# Editing a minibinder against CpaE

The target was the bacterial pilus assembly protein CpaE.

Target sequence: MLSVDLANQLHDAGLIWSPLAGDRFVVDRPGMTHDVFYLADMTVEVHEFVGGSVIGFNGVAEWALDSVALDDTVWLPREDQLRAVLGHDFVGLGKRGTEPDDVYAVVALVEGAPQTFTHRNAEEAYGLATLAVLAHRH

Starting binder sequence: RRKIREIVERKLREFLKNIEELRLIKEKENTFWYLVKHKGQEYLVIAKYDPETNSALFNFFPKEPR

Structure prediction before any mutation:
Amino acid sequence: MLSVDLANQLHDAGLIWSPLAGDRFVVDRPGMTHDVFYLADMTVEVHEFVGGSVIGFNGVAEWALDSVALDDTVWLPREDQLRAVLGHDFVGLGKRGTEPDDVYAVVALVEGAPQTFTHRNAEEAYGLATLAVLAHRH
Amino acid sequence: RRKIREIVERKLREFLKNIEELRLIKEKENTFWYLVKHKGQEYLVIAKYDPETNSALFNFFPKEPR
Repeated sequence: MLSVDLANQLHDAGLIWSPLAGDRFVVDRPGMTHDVFYLADMTVEVHEFVGGSVIGFNGVAEWALDSVALDDTVWLPREDQLRAVLGHDFVGLGKRGTEPDDVYAVVALVEGAPQTFTHRNAEEAYGLATLAVLAHRH
Repeated sequence: RRKIREIVERKLREFLKNIEELRLIKEKENTFWYLVKHKGQEYLVIAKYDPETNSALFNFFPKEPR
């Protein structure tokens, strides 16, 4: 899973989250960044009627576009989502070295030139590549 | 204000019986964020209160287990 520190750097570099079911996030508040939450199709509406009846709904609501909720959340993108952000700037994924010292190497075009980003964790390597690319798109 | 928070928490307890933990962590306008523990599962719950209908919309975000 992508580190929270790198996820924050991606957010600051302009990574835009369009929330979908199954996406992971942390709450950007003191003491909350160790707890990972995920989007589930669990929306409930509660009404109060004379006699105490309650109506509830489960489903994907339009909560994904609520800017108040999004302001304090940090998306933890998956490897495939980071690769999609890279788009045409993605060149390739490989491995370097031999076990137990091997690393993943993500190659991406940064300002039109190939650059290699390595990490023992593949998602982190993709995150580093995406950060470098985003820094030059904005 | 305080009354709206009490209404929202009452509605949440009506939906989720026997909440083990309930903690408000953020409040802005008619939106309330709670950390909730229920039957051993932890949630972030974001509630939006609509005063025109006296209703609350709850979004449940389960905590990923370690």

All structures and effects on binding described here were computed predictions, and none was measured in the laboratory.

## Trial 1: I25M/K63Y/E64L

The starting binder was the first template, meaning the best design so far. Its I25 touched target R29 and M32, while loop residues K63 and E64 formed salt bridges with target D35 and R24. Benchmarked against the template, I25M/K63Y/E64L ranked far lower for predicted binding and was dropped. No reliable pose emerged. Removing both charge pairs may have loosened the loop, though I25M could also have contributed.

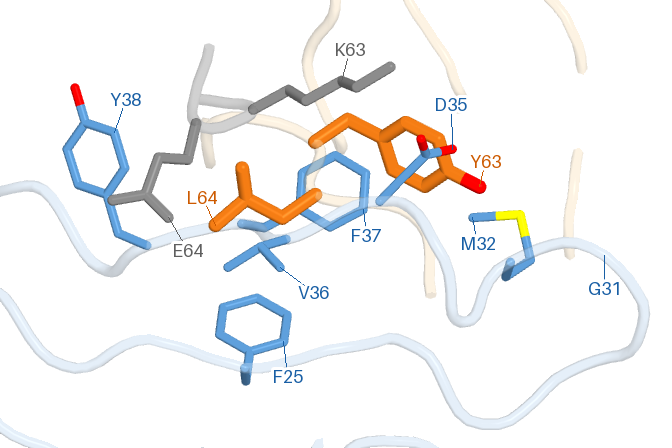
E64L and K63Y laid onto the template's pose near target D35, V36 and F37, with old side chains gray, new ones orange and target residues blue. Here and below, any dashes link polar atoms that lie close in one sampled model; the description keeps to bonds found in a majority of the models.

## Trial 2: Y43V/A56I

Binder Y43, on strand 3, grazed target F37 and M42, and A56, on strand 4, paired its backbone with target V46. Judged against the template, Y43V/A56I weakened predicted binding and was not kept. V43 still brushed target F37, but I56 met target F49 and paired with target S53 and I55. The bulkier, branched residue may have fitted the original strand pairing poorly.

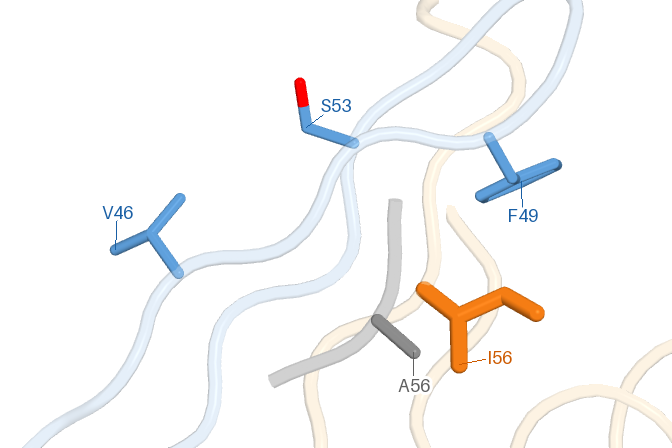
A56I with target V46, F49 and S53.

## Trial 3: L57H/F61Y/P62K

On binder strand 4, L57 lay against target T43 and E45, F61 against target F25, L39 and W63, and P62 against target Y38 and A40. The binder carrying L57H/F61Y/P62K was predicted to bind far less well than the template, which stayed. H57 had no stable contact, Y61 retained target F25 and L39, and K62 kept the backbone bond to target Y38. Three more polar side chains probably suited this largely nonpolar surface badly.

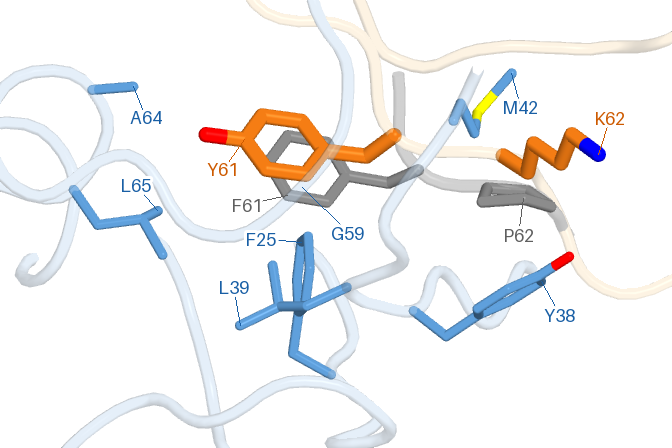
F61Y and P62K with target F25, Y38, L39 and M42.

## Trial 4: E14Y/L57M/P62L

E14, on the binder's helix, had no lasting contact. L57 touched target T43 and E45, and P62 touched target Y38 and A40. E14Y/L57M/P62L was a heavy loss for predicted binding and was discarded. The variant could not be placed with confidence, so contacts offered no explanation. One possibility was that the rigid proline had shaped the end of strand 4.

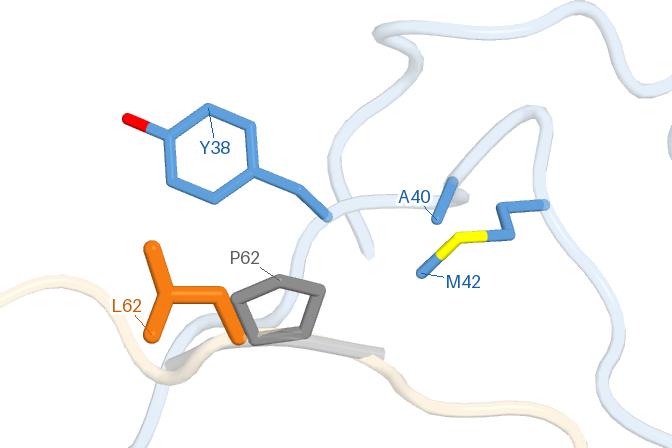
P62L with target Y38, A40 and M42.

## Trial 5: K11F/F15Y

The binder's helix rested K11 on target V46 and F15 on target V44. Compared with the template, K11F/F15Y ranked higher for predicted binding and became the new template. F11 covered target V46 and E48, and Y15 stayed on target V44. Binder N54 gained a backbone bond to target E48, while binder K48 lost its salt bridge to target D66. An aromatic ring plausibly suited the valine patch better than lysine, although neither edit was tried alone.

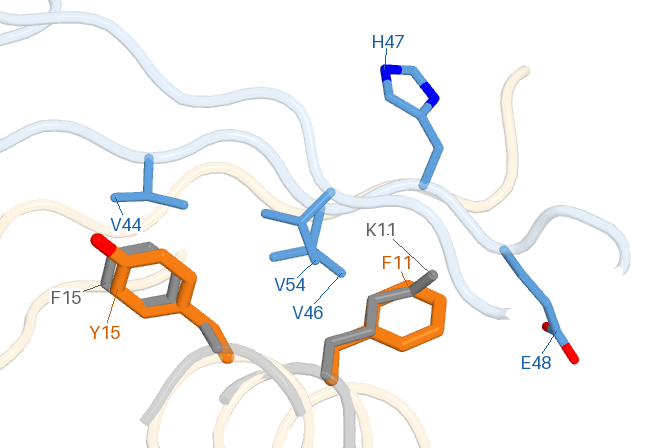
K11F and F15Y with target V44, V46, E48 and V54.

## Trial 6: R10H/Y43I

Binder R10 now formed a salt bridge with target E48, and Y43 leaned on target M42. Relative to the template, R10H/Y43I sharply reduced modelled binding and was dropped. H10 had no steady partner, and I43 only skimmed target F37. The binder shifted, taking its helix off target V44 and V46. The lost charge pair and ring may both have helped position it.

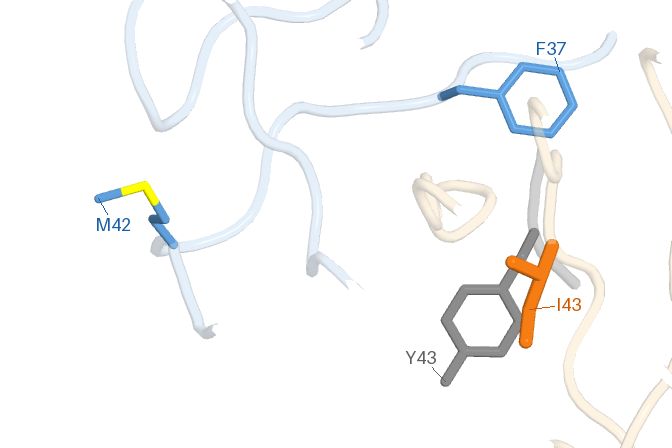
Y43I with target F37 and M42.

## Trial 7: K26F/N54D/S55I

Binder K26 made a salt bridge with target D72, N54 hydrogen-bonded to target E48, and S55 touched target H47. With K26F/N54D/S55I, the binder underperformed the template in predicted binding and was set aside. F26 lay against target R29 and D72 without the charge pairing. In a shifted pose, binder D54 paired with target S53, and binder I55 met target I55. Repulsion between the new aspartate and target E48 may have encouraged the move.

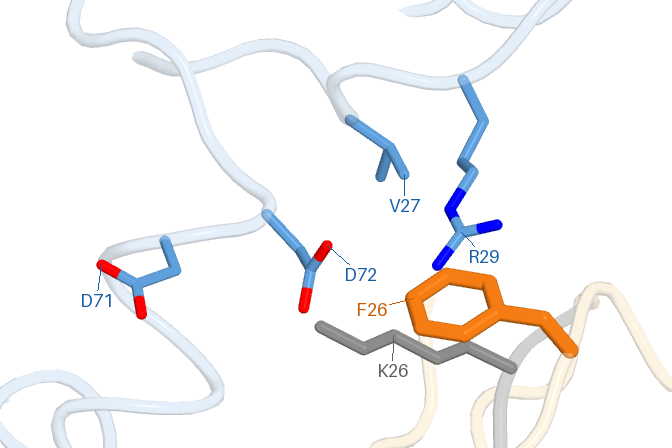
K26F with target V27, R29, D71 and D72.

## Trial 8: L44Y/F61L/K63F

Binder L44 nestled against target F25, V27 and F37, and F61 against target F25, Y38, L39 and V68. K63 paired with the charge of target D35. L44Y/F61L/K63F was a large setback for predicted binding, leaving the template unchanged. No dependable pose was found. Enlarging one residue and shrinking another may have spoiled the fit around target F25, on top of the lost salt bridge.

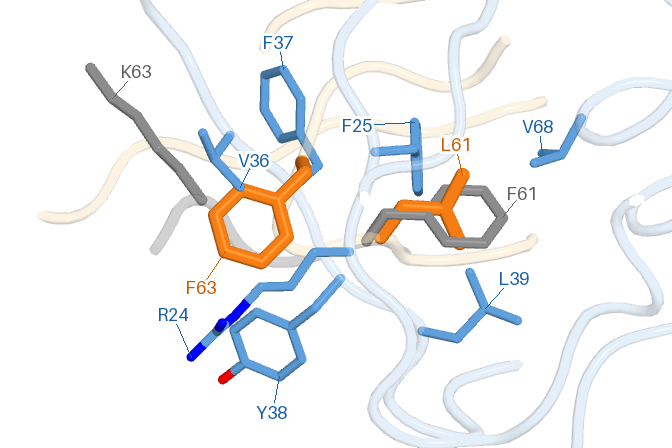
F61L and K63F laid onto the template's pose near target F25, F37, Y38 and L39.

## Trial 9: R10Q/N59Q

Binder R10 made a salt bridge with target E48, while N59 hydrogen-bonded to target T43 and touched target A64. Benchmarked against the template, R10Q/N59Q ranked about equally for predicted binding and was not adopted. Q10 made no stable contact, Q59 lay against target A61 and A64, and binder W33 gained target A69. Both lost polar bonds therefore seemed dispensable, or were offset by the new packing.

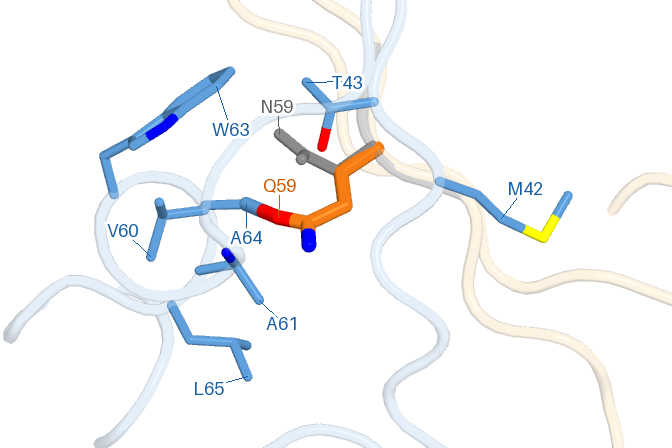
N59Q with target T43, A61 and A64.

## Trial 10: K48I/L57A/F60A

Binder K48 touched target W63, L57 covered target T43, E45 and W63, and F60 sat on target M42 and V44. Judged against the template, K48I/L57A/F60A greatly diminished predicted binding and was discarded. I48 stayed on target W63, but the pose slid, with A57 meeting target F57 and A60 pairing with target F57 and G59. The larger side chains had probably helped keep strand 4 in register.

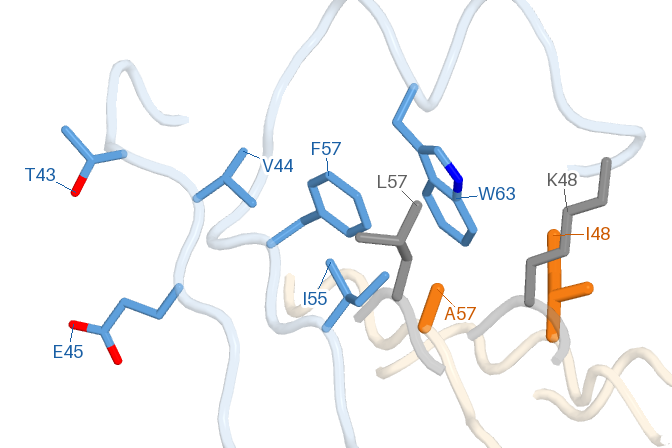
L57A and K48I with target T43, E45, F57 and W63.

## Trial 11: A47M/L57I/F58Y

Binder A47 had no regular contact, and L57 touched target T43, E45 and W63. F58 paired its backbone with target V44 and rested on target V46. The binder carrying A47M/L57I/F58Y fell far short of the template in modelled binding and was dropped. M47 gained no contact, while I57 and Y58 moved to the target stretch from V54 to F57. Branching near the backbone or the added hydroxyl may have disfavored the original pairing.

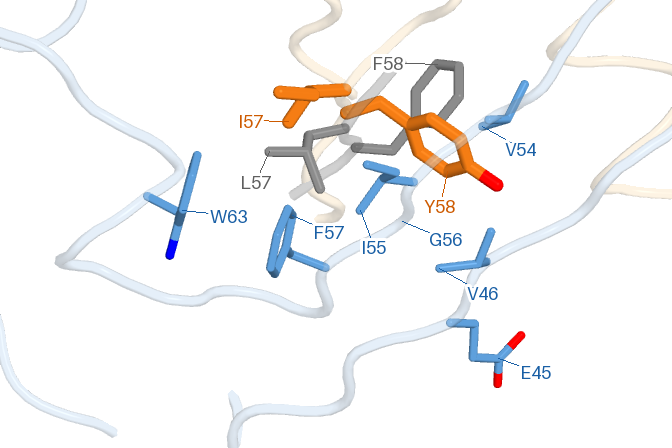
F58Y and L57I with target V46, V54, I55, G56 and F57.

## Trial 12: K63S/E64Q

In the binder's loop, K63 and E64 held salt bridges to target D35 and R24. K63S/E64Q lost by a wide margin in predicted binding, and the template stood. S63 still touched target F37, and Q64 kept its backbone bond to target V36 and added a hydrogen bond to target Y38. Both salt bridges were gone, however, and binder E42 sat near the like-charged target D35. Neutral polar groups apparently could not replace the charges.

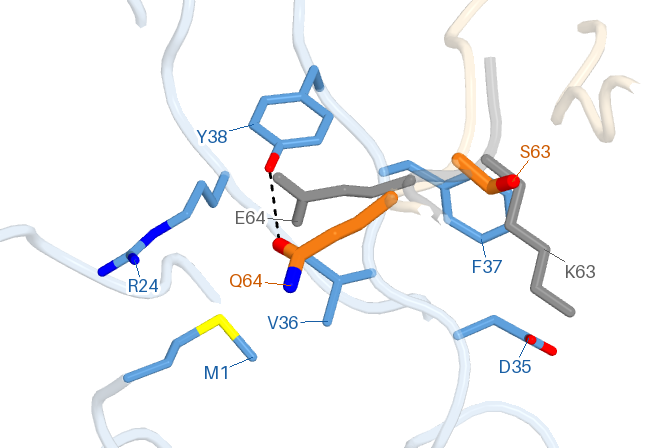
E64Q and K63S with target R24, D35, V36, F37 and Y38.

## Trial 13: F11Y/I25V/A56I

Binder F11 covered target V46 and E48, I25 contacted target R29 and M32, and A56 paired with target V46. Set against the template, F11Y/I25V/A56I ranked lower for predicted binding and was not kept. V25 preserved its contacts, but Y11 moved to target F49 and I55, and I56 paired with target V54 and G56. The pairing had also changed in trial 2, making A56I the likeliest cause.

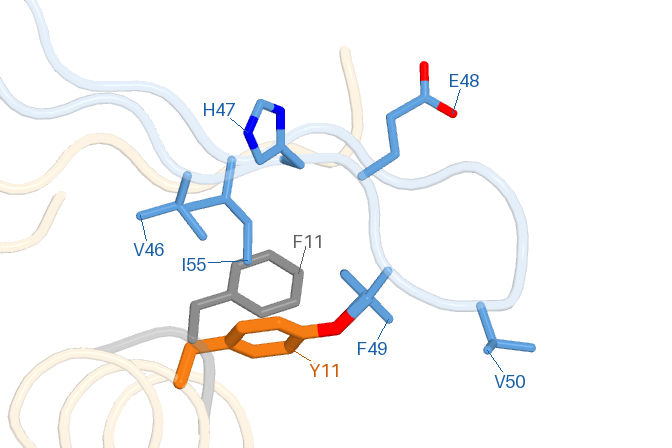
F11Y with target V46, E48, F49 and I55.

## Trial 14: K48R/L57E

Binder K48 and L57 both touched target W63, with L57 also lying on target T43 and E45. Relative to the template, K48R/L57E reduced expected binding and was set aside. R48 remained on target W63. E57 hydrogen-bonded to that tryptophan but lost contact with target E45, plausibly because the two acidic side chains repelled each other.

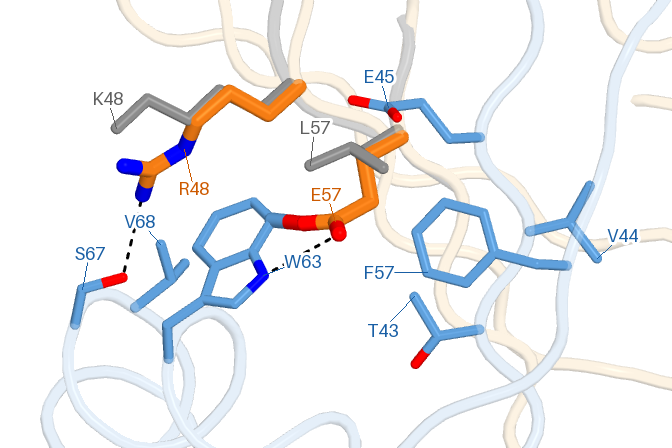
L57E and K48R with target T43, E45 and W63.

## Trial 15: T31I/K48R/F58L

Binder T31, on strand 2, had no persistent contact. K48 touched target W63, and F58 paired with target V44 while resting on target V46. The binder carrying T31I/K48R/F58L outperformed the template in predicted binding and replaced it. R48 formed a salt bridge with target D66, L58 kept the old contacts, and I31 gained none. Binder Y15 reached target V46 and G56, while binder F60 left target V44. The charge pair and extra room for the helix may have helped, but no edit was isolated, and K48R had made no such bridge in trial 14.

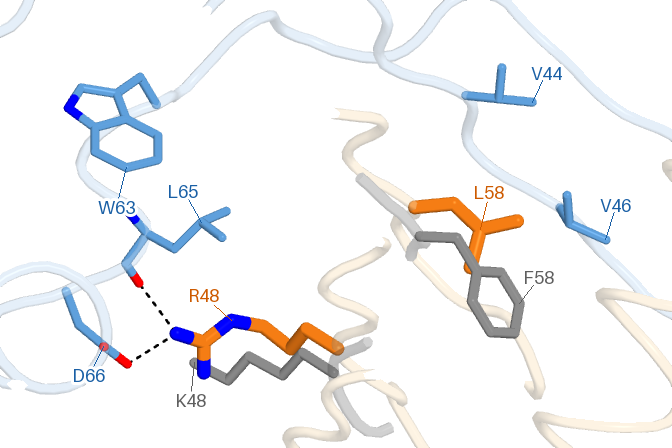
F58L and K48R with target V44, V46, W63 and D66.

## Trial 16: K26F/S55T/L57E

Binder K26 held a salt bridge to target D72, S55 touched target H47, and L57 lay on target T43 and E45. K26F/S55T/L57E was a loss for predicted binding and was dropped. T55 kept its contact, but F26 left target D72 for target R29, and E57 again lost target E45. The missing salt bridge and acid repulsion were both plausible causes, consistent with trials 7 and 14.

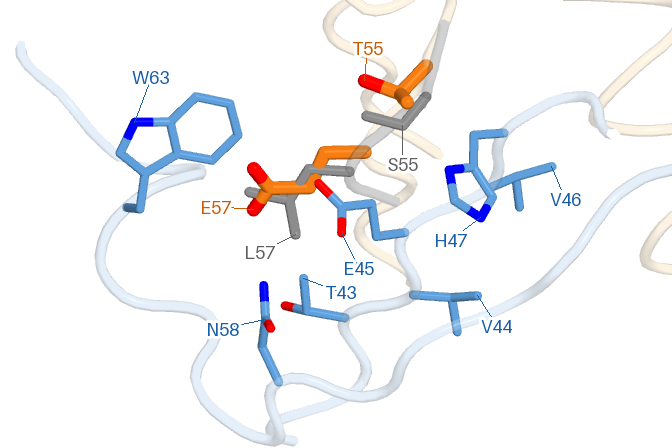
L57E and S55T with target T43, E45 and H47.

## Trial 17: E14P/L35A/L44V

Binder E14 now touched target V54. L35 sat on target M32 and F37, and L44 on target F25, V27 and F37. Benchmarked against the template, E14P/L35A/L44V ranked far lower for predicted binding and was discarded. Its pose was too uncertain to assign contacts. Proline may have disrupted the helix, and shortening both leucines probably left the target's hydrophobic patch poorly covered.

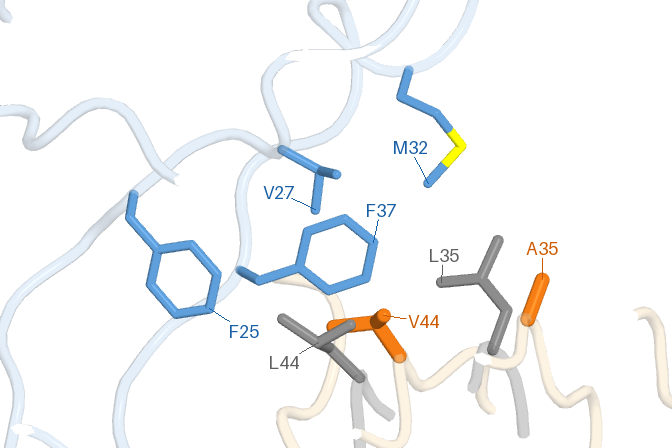
L44V and L35A with target F25, V27, M32 and F37.

## Trial 18: K28F/N54L/E64S

Binder K28 had no stable partner, N54 hydrogen-bonded to target E48, and E64 lay against target R24 and V36. Judged against the template, K28F/N54L/E64S greatly weakened predicted binding and was not kept. F28 merely grazed target V68, and L54 lost the bonds to target E48. S64 retained target V36 but left target R24. Both ends of strand 4 had probably loosened, with little new packing in return.

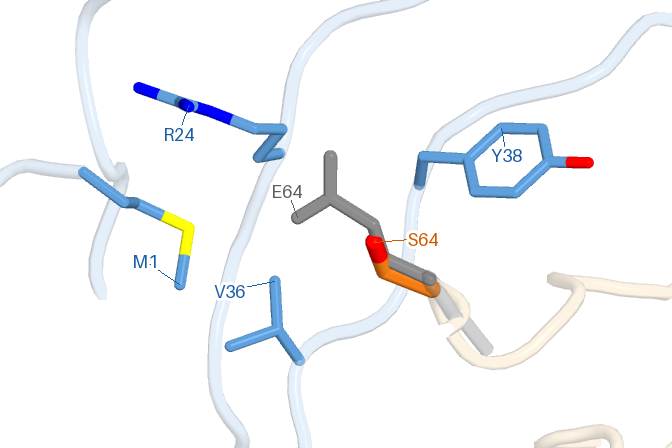
E64S with target M1, R24, V36 and Y38.

## Final design

The best design was the template from trial 15, which carried K11F/F15Y/T31I/K48R/F58L. It ranked far above the starting binder for predicted binding, and its interface was modelled with confidence.

Final binder sequence: RRKIREIVERFLREYLKNIEELRLIKEKENIFWYLVKHKGQEYLVIARYDPETNSALLNFFPKEPR

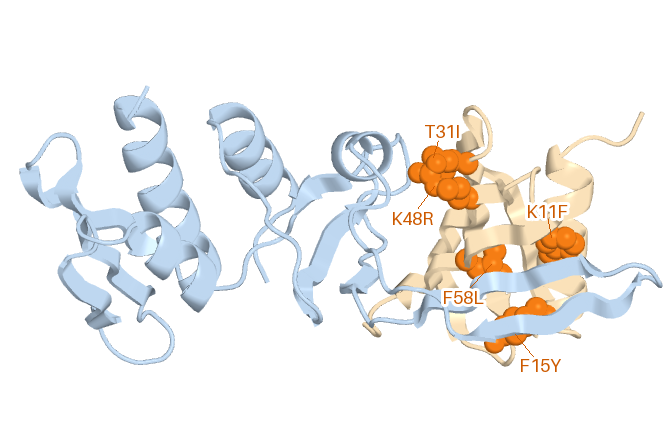
The whole final complex, with the target pale blue, the binder pale orange and side chains that differ from the start as orange spheres.

## What CpaE wanted from a binder

The predictions favored a binder strand paired with the target's backbone, joining binder positions 54, 56, 58, 60 and 62 to target E48, V46, V44, M42 and Y38, respectively. The preferred strand had asparagine at 54, a small alanine at 56, leucines at 57 and 58, phenylalanines at 60 and 61, and proline at 62. Since edits always came in groups, these individual preferences remained inferences.

They also favored nonpolar cover on two patches. Aromatic binder residues 11 and 15 lay over target V44, V46 and V54, while binder W33, L35, L44 and F61 covered the area around target F25, V27 and F37. Complementary charges completed the interface, with binder K26, R48 and K63 facing target D72, D66 and D35, and binder E64 beside target R24. Binder positions 10 and 59 tolerated glutamine.

The predictions argued against neutralizing the binder's loop at 63 and 64, placing acids at binder 54 or 57 beside target glutamates, putting a bulky branched residue at binder 56, and cutting hydrophobic contact residues back to alanine or valine. Variants that slid strand 4 toward the target stretch from S53 to G59 consistently had weaker predicted binding, despite their new contacts.